The target is protein-L-isoaspartate O-methyltransferase domain-containing protein 1 from Entelegynae.

Target sequence: MGGSVSAGRSNDELIDRLVEAEFIKTPLIQRVFRAVDRGDYYAPNQKQNAYKDIAWRMGNLHLSAPCVYSVVMEALKLRAGLSFLNLGSGSGYLSTMAGLVLGPYGTNHGIELYGEIVDFAYERLDDFLKHSNAVDEYEFCEPTFMVGNCLTLDSSLQYDRVYCGASCPAEYEPYIKNLVKVGGILIMPLNEKVCEYILNIRKYFFKSHWFNRNISHLCSCSVPN

Starting binder sequence: SKKELKREYYKILQQIHTTMNQLETYLPNKLFEMFDKLFDAIENPGTEQAKKNIEEAGEILKEIIKNTPKFLAKIKALRKEAEEVKKKLQ

The predicted pose of the binder on its target:
């Protein structure tokens, strides 16, 4: 999924085009995209398309198109101190960008089904920590990647922000929504669309007639060519 | 190194935040469960079910008293550890 902007020759050129096309709107989000080089999250010798606005996949390793990540990062409304969960964390690209916003008092968790993909994500994280200037410029909230799925997560944890980055069967939606705090945001790209769920749950301690749950749905459908 | 100490400090802060989140989920859920039992007992006073609900609410309270200090102790230990690392950074 992608193709909304022309290819760049570098990360900075790609981000320039995403800003021009208004996929990236927030100055902080723009700085974060420039700070994390998309090419570093591709498998070796697979980087020829890294700066094109297209999705990439090799085996179980997947990166969404840059325009999708742009919409997702803007829609997540991340800020310092929030807790973030990335379901289907993949290469760790989005999780690393989120970490630059969340800061040292945040929580940054990634869940992935495949152990080899978690290993790859940690390799990319280690490289980022060793070589990126961003670790000197930001108070980085380092992601923790774990093998698992939404059904095996500890139900005692809820997050301010949840992104479901992998294809998510509709039957898993209730389980994912339970991972979101009252007032939190869930972002799910479903079938070539980016859908935003603003989960507004009001909890009252009196069961008989005061328990209300409001779920606000805001679907942002941007389907690149 | 100073970079390694800074990374250690930030990881401890993240652990504190995670532990606080666990407590913030645990405690309200347990209190809700306890008050639900008490409310049901008040609505049907003098019944065997009301007596049972009060006893169950008491057991939930005992659980809260047992477990809440564990979260607080972990947070306190992590705060001390964070302060020690922070002093090494200065």
């Amino acid at each position: 999924m992608g193709g909304s902007v022309s290819a760049g020759r570098s990360n900075d050129e790609l981000i320039d085009r995403l800003v021009e096309a208004e996929f990236i709107k927030t100055p902080l989000i723009q700085r974060v995209f420039r700070a994390v080089d998309r090419g570093d999250y591709y498998a070796p010798n697979q980087k020829q398309n890294a700066y094109k606005d297209i999705a990439w996949r090799m085996g179980n390793l997947h990166l969404s198109a840059p325009c999708v990540y742009s919409v997702v990062m803007e829609a997540l409304k991340l800020r310092a101190g929030l807790s973030f969960l990335n379901l289907g964390s993949g290469s760790g690209y989005l999780s690393t960008m989120a970490g630059l916003v969340l800061g040292p008092y945040g929580t940054n968790h990634g869940i992935e089904l495949y152990g080899e993909i978690v290993d790859f994500a940690y390799e990319r994280l280690d490289d980022f920590l060793k070589h990126s200037n961003a670790v000197d410029e930001y108070e980085f909230c380092e992601p923790t990647f774990m093998v698992g799925n939404c059904l095996t997560l500890d139900s005692s944890l809820q997050y301010d922000r949840v992104y479901c980055g992998a294809s998510c069967p509709a039957e898993y939606e209730p389980y994912i929504k339970n991972l979101v705090k009252v007032g939190g945001i869930l972002i799910m790209p479903l079938n070539e669309k980016v859908c935003e769920y603003i989960l507004n749950i009001r909890k009252y301690f009196f069961k008989s007639h005061w328990f209300n749950r409001n779920i606000s749905h805001l679907c942002s459908c941007s389907v690149p060519n | 190194s100073k970079k390694e100490l800074k990374r250690e400090y930030y990881k401890i802060l993240q652990q504190i935040h995670t532990t606080m989140n666990q407590l913030e989920t645990y405690l309200p859920n347990k209190l809700f469960e306890m008050f639900d039992k008490l409310f049901d007992a008040i609505e049907n006073p003098g019944t065997e079910q009301a007596k049972k609900n009060i006893e169950e609410a008491g057991e939930i309270l005992k659980e809260i008293i047992k477990n809440t200090p564990k979260f607080l102790a972990k947070i306190k230990a992590l705060r001390k550890e964070a302060e020690e690392v922070k002093k090494k950074l200065q």

All structures and effects on binding described here are computed predictions, not measurements.

Step 1 makes the substitution E24D in the binder's first helix, and the variant ranks about level with the starting design. The side chain keeps its negative charge and shortens by one carbon. Neither version can be placed reliably on the target, so there are no contacts to compare. The starting design remains the baseline, the best design so far, on which the next variant is built.

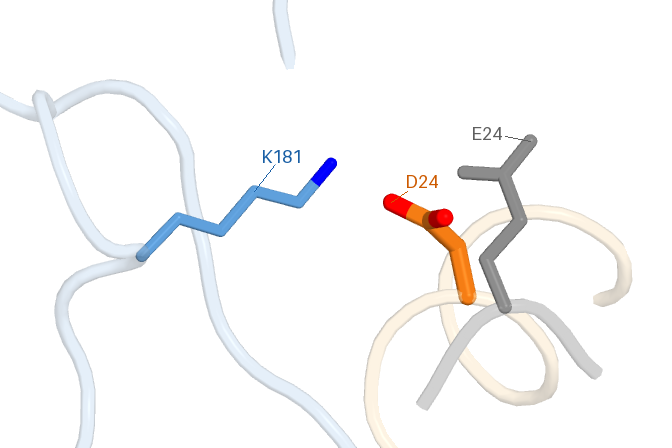
Binder substitution E24D near target K181, with the old side chain in gray, the new one in orange and the target residue in blue. Each close-up shows one of several predicted models, with close polar atoms joined by dashes; the discussion ignores those that don't recur across predictions.

Step 2 combines L13K and E33A in the first helix with V85I in the second, giving a poorer predicted binder. Together they put a charge in place of a leucine, remove an acid and enlarge a branched side chain. The binding mode is still uncertain, and contacts cannot explain the drop.

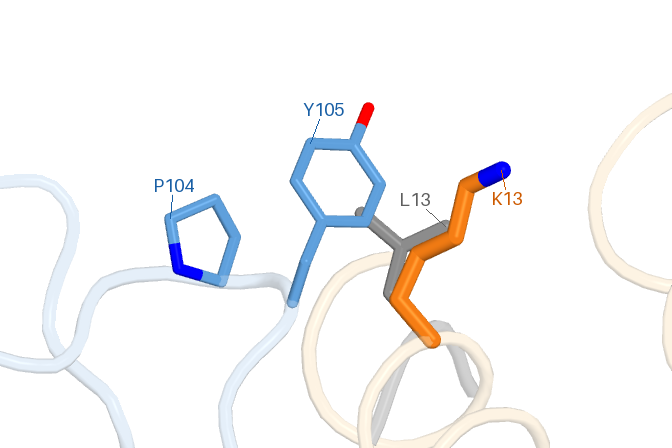
The binder's L13K beside target P104 and Y105.

Step 3 introduces K3I, R7H and Y9I near the start of the first helix, and predicted affinity falls. Two positive side chains are lost, and the incoming β-branched isoleucines are only moderate helix formers. Without a dependable model of the complex, the cause stays open.

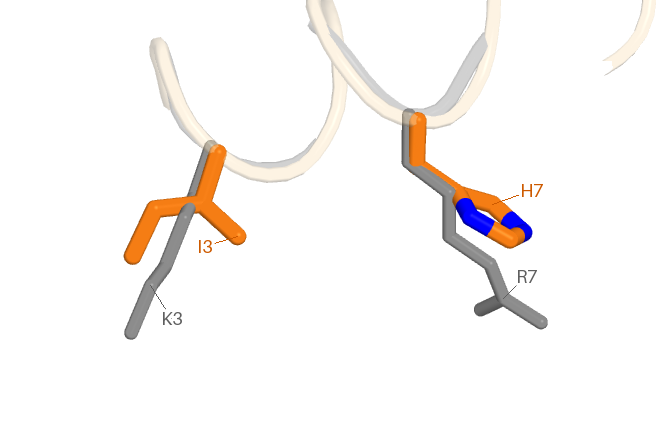
K3I and R7H, with the old binder overlaid on the new pose and no target residue near enough to draw.

Step 4 pairs R7N with K11E and scores below the baseline. These positions lie a helical turn apart, so the substitutions turn a positive stretch of the binder's surface negative. Charge may matter here, but neither design has a settled position on the target to support that idea.

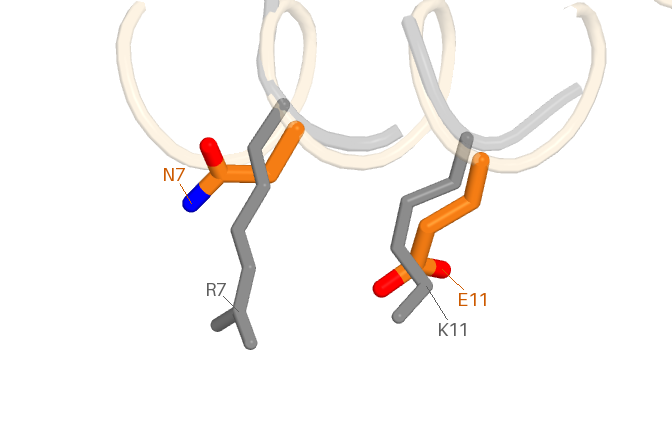
R7N and K11E, with the old binder superimposed on the new pose and no target residue within drawing range.

Step 5 tries L13V and H17L, and predicted affinity is essentially unchanged. One hydrophobic side chain shrinks and, a turn further on, a polar ring gives way to leucine. The binder still finds no well-defined site, and the pair is not kept.

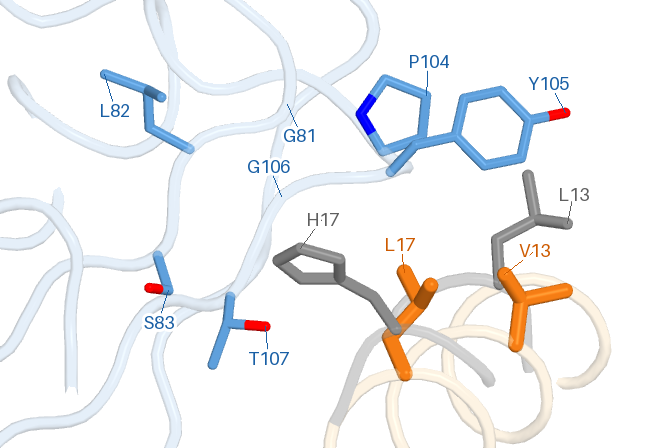
H17L and L13V facing target G81 to S83 and P104 to T107.

Step 6 makes R7N, Q14H and H17S together, and the design ranks worse. All three lie along one side of the first helix, which stays polar at these positions but loses a positive charge. No trustworthy contacts are available to separate their effects.

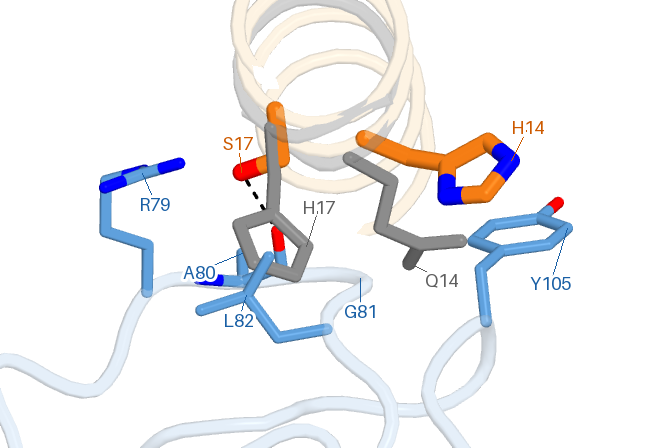
H17S and Q14H near target R79 to L82 and Y105, with the old binder overlaid on the new pose.

Step 7 tests F32V alone, which scores about the same as the baseline. Trading an aromatic ring for a small branched side chain late in the first helix leaves the binder's placement unresolved, and the substitution is dropped.

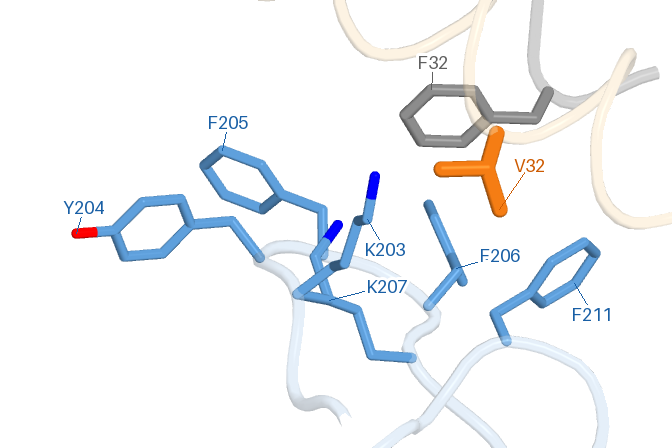
F32V next to target K203 to K207 and F211.

Step 8 joins R7H to H17T, and the result is a poorer predicted binder. Every variant so far that replaces binder R7 has ranked worse, which suggests the arginine is useful. It has never been changed alone, however, and there is still no reliable interface to inspect.

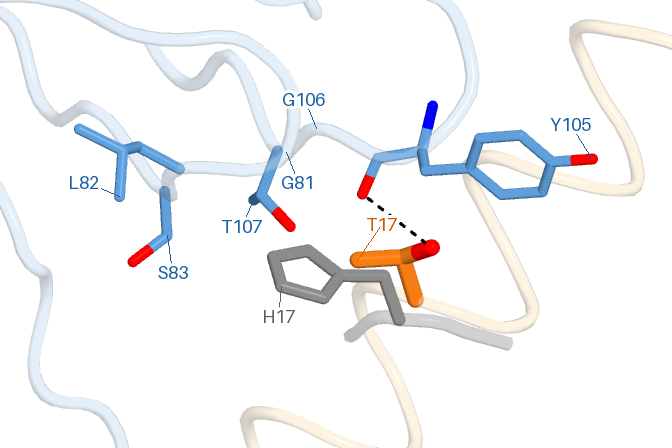
H17T beside target G81 to S83 and Y105 to T107.

Step 9 makes the single substitution T18L, and predicted affinity rises. The binder now takes up a defined position, with L18, midway along the first helix, resting against target H109 and L157. Threonine is short and partly polar, while leucine reaches further with a nonpolar surface that plausibly suits the target's ring and aliphatic side chain. Leucine also favors a helix more strongly, which may contribute. T18L enters the baseline.

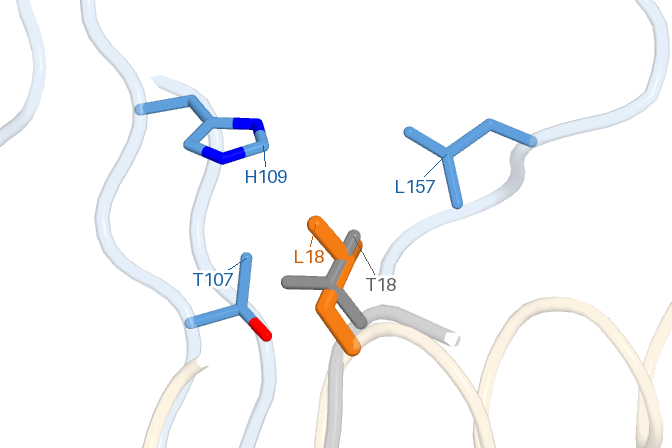
T18L among target T107, H109 and L157.

Step 10 tries F39V and ranks about even with the new baseline. Binder F39 has no consistent partner on the target, whereas V39 touches target F206. The added contact brings no evident benefit, so F39 stays.

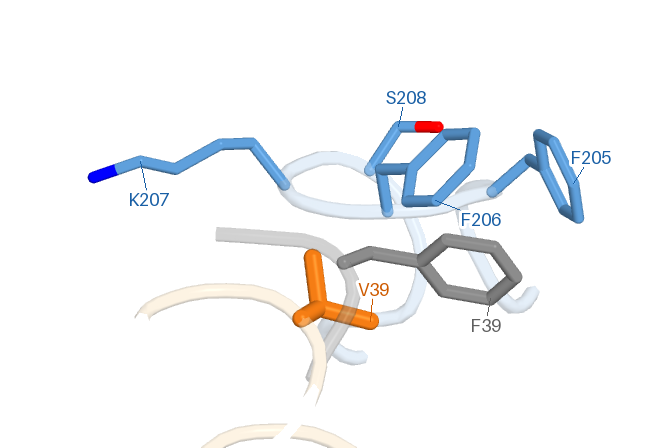
F39V alongside target F205, F206, K207 and S208.

Step 11 combines Y10W and D36E, producing a better predicted binder. Binder Y10 lies against target P104 and E139, and W10 keeps both while extending to target F140. Position 36 makes no lasting contact as either acid. The broader indole ring is therefore the likelier source of the gain, though the two substitutions are not tested separately. Elsewhere, binder Q14 gains packing against target E142, and binder T25 loses it against target Q158. Both substitutions are carried forward.

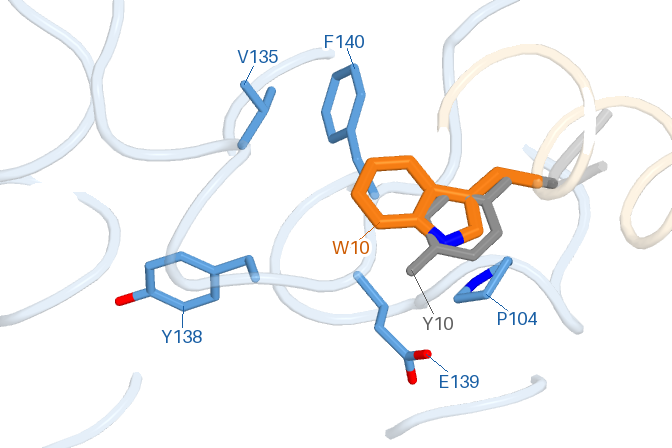
Y10W with target P104, V135, Y138, E139 and F140.

Step 12 pairs Q14N with F32L, and predicted affinity falls sharply. In the baseline, binder Q14 fits against target P104, C141 and E142. It hydrogen bonds to the backbone of E142, and its own backbone bonds to that of P104. Binder F32 has no regular target contact. The variant no longer docks reliably. Asparagine's shorter reach could disturb the network around position 14, but this step cannot assign the loss to either substitution or rule out an effect of the combination.

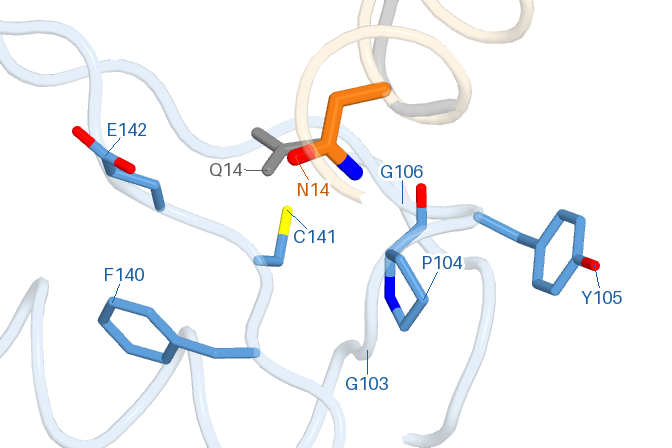
Q14N near target G103 to G106 and F140 to E142, with the variant overlaid on the baseline's pose.

Step 13 introduces K3P, K11D and L18K, and the variant scores far below the baseline. Beforehand, binder K3 hydrogen bonds to the backbone of target L129, K11 lies against target E142, and L18 covers target H109 and L157. Afterward, the binder has no dependable placement. Each substitution is a plausible cause: proline can disturb a helix, aspartate brings a negative charge toward a glutamate, and lysine puts a charge where leucine made nonpolar contacts. None is kept.

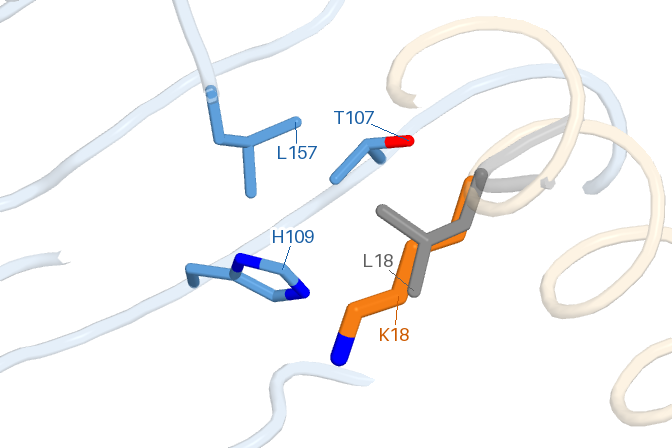
L18K near target T107, H109 and L157, with the variant superimposed on the baseline's pose.

Step 14 makes K6R, Q22Y and P28Q, and the design ranks better. Binder K6 only grazes target V135 and D136, while R6 hydrogen bonds to the V135 backbone and forms a salt bridge with D136, a double role that suits its broad guanidinium group. Binder Q22 just reaches target L157, while the ring of Y22 lies against both S156 and L157. Binder P28 has no stable contact, and Q28 lightly brushes target Q158; removing a proline may also regularize the helix.

Other positions gain too. Binder K11 forms a salt bridge with target E142, and binder H17 adds packing against target S83 and a hydrogen bond to the backbone of target T107. The credit cannot be divided among the three substitutions, and all join the baseline.

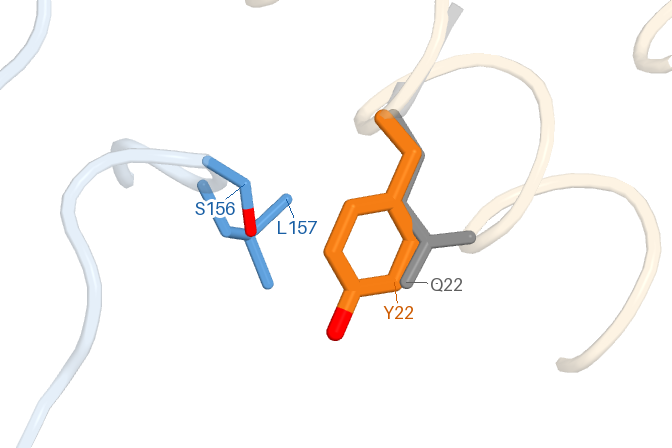
Q22Y beside target S156 and L157.

Step 15 tries K11H, T25Q and F32Q, giving a poorer predicted binder. Binder H11 loses the packing and salt bridge that K11 has with target E142, as might be expected of a shorter, mostly neutral side chain. Q32 gives up the contact that F32 now makes with target F205. Binder T25 sits against target S156 and L157, whereas Q25 keeps S156 and trades L157 for packing and a hydrogen bond with target Q158. The hydrogen bond from binder N21 to target K181 also disappears. The losses apparently outweigh the new bond, and the baseline stands.

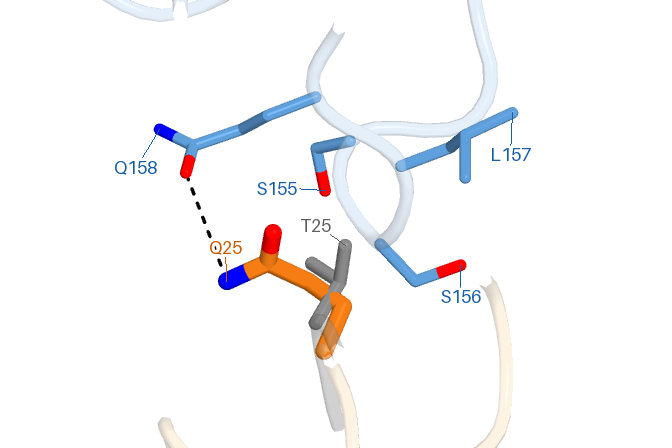
T25Q along the target loop from S155 to Q158.

Step 16 combines H17G, F32L and D40E, and it scores above the baseline. Binder H17 nestles against target S83, Y105, G106 and T107, with hydrogen bonds to T107 and to the target backbone at G81 and from Y105 to T107. G17 only skims Y105 and T107. Position 32 exchanges its packing against target F205 for faint contact with target V182 and I201, and position 40 makes no steady contact before or after.

Nearby, binder I16 gains packing against target Y105, and binder T25 a hydrogen bond to the backbone of target Q158. On the other hand, binder K11 and L18 lose packing against target E142 and H109 respectively, and binder E24 comes close to the like charge of target D160. These contacts do not readily explain the gain. Removing the histidine's bulk may let the helix settle differently, but no variant isolates that effect. All three substitutions are kept.

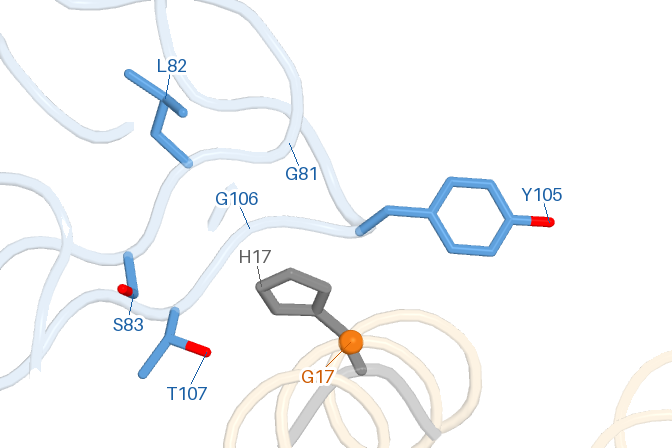
H17G opposite target G81 to S83 and Y105 to T107.

Step 17 pairs R7H with I16S and ranks far worse. In the baseline, binder R7 lies along target L129 and forms a salt bridge with target E142, while I16 rests on target Y105. The variant has no well-defined binding mode. Histidine lacks arginine's length and dependable charge, and serine offers little nonpolar surface to a tyrosine ring, so either or both could be responsible. The result fits the earlier drops seen whenever R7 is replaced.

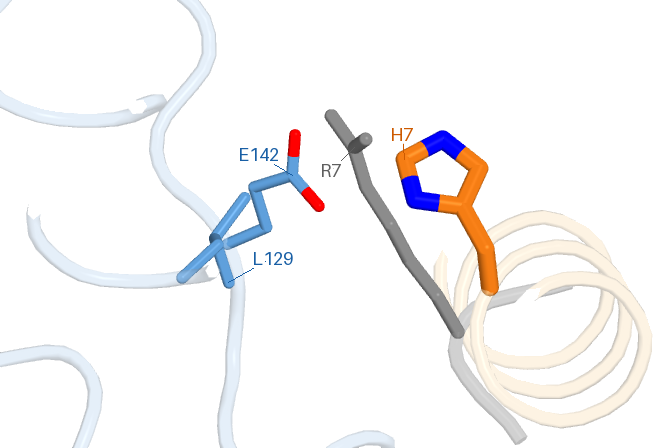
R7H near target L129 and E142, with the variant overlaid on the baseline's pose.

Step 18 makes L13K, Q14N and F35M, and predicted affinity holds roughly steady. Binder K13 preserves the leucine's contacts with target P104 and Y105, presumably through its aliphatic stem, and adds a salt bridge to target E139. N14 retains the backbone bond with target P104 and bonds to the backbone of target G106 in place of E142, but loses the glutamine's packing. Position 35 stays out of regular contact, and binder K11 loses its salt bridge with target E142. Gains and losses may cancel, and the baseline is unchanged. Both Q14N and F32L have now been tolerated in other combinations, so the large fall in step 12 appears to depend on context.

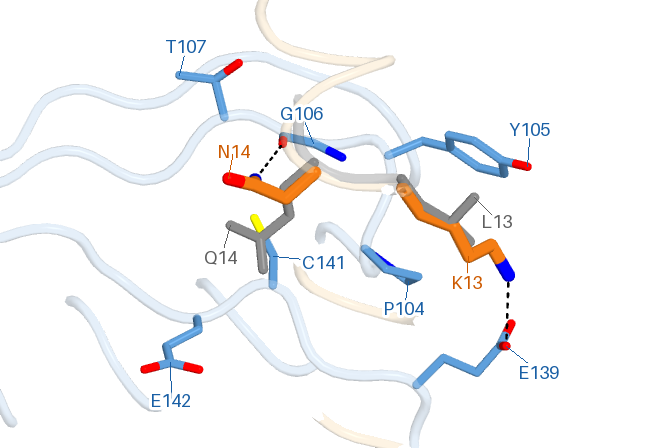
Q14N and L13K with target P104 to T107, E139, C141 and E142.

The best design overall is the one from step 16, a far better predicted binder than the start, with a confidently modelled interface. It carries K6R, Y10W, H17G, T18L, Q22Y, P28Q, F32L, D36E and D40E.

Final binder sequence: SKKELRREYWKILQQIGLTMNYLETYLQNKLLEMFEKLFEAIENPGTEQAKKNIEEAGEILKEIIKNTPKFLAKIKALRKEAEEVKKKLQ

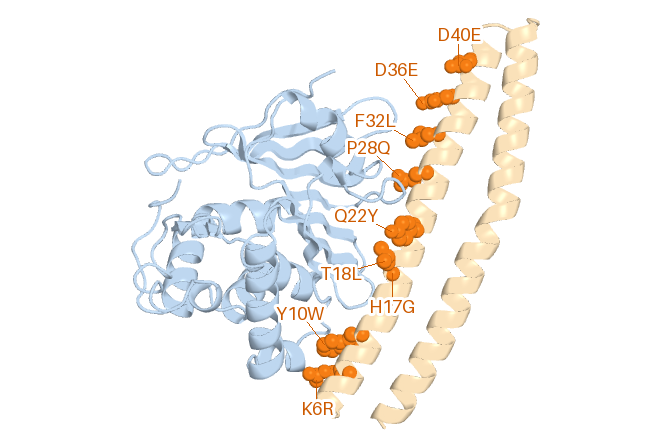
The whole final complex, with the target in pale blue, the binder in pale orange and side chains that differ from the start as orange spheres.

Against this target, the predictions favor a helix that lays binder positions 6 to 28 across a surface made largely of loops. The clearest preference is for a nonpolar side chain at position 18, where leucine meets target L157; T18L is the only gain traced to a single substitution. Aromatic residues are favored on either side, with W10 against target P104, V135 and Y138 to F140, and Y22 against target S156 and L157 while hydrogen bonding to target D154. Binder L13 and I16 supply aliphatic surface for target Y105, and lysine can keep the contacts at 13. Glycine is accommodated at 17 despite the bonds it gives up.

Early in the helix, the predictions favor long, positive side chains: R6 for target D136, and R7 and K11 for target E142. Neutral polar residues provide hydrogen bonds, with Q14 reaching the target backbone at P104 and E142, N21 meeting target S83, T107 and K181, and T25 and Q28 bonding to the backbone of target Q158 and V182 respectively. Binder E24 pairs with target K181, though it also sits near the acidic target D160.

The changes to avoid are replacing binder R7, removing the positive charge at 11, putting a charge at 18 and placing a small polar residue at 16, although each is seen only alongside other substitutions. Shortening Q14 is risky in some combinations. The single substitutions tried further along the helix, at 32 and 39, do little for predicted affinity.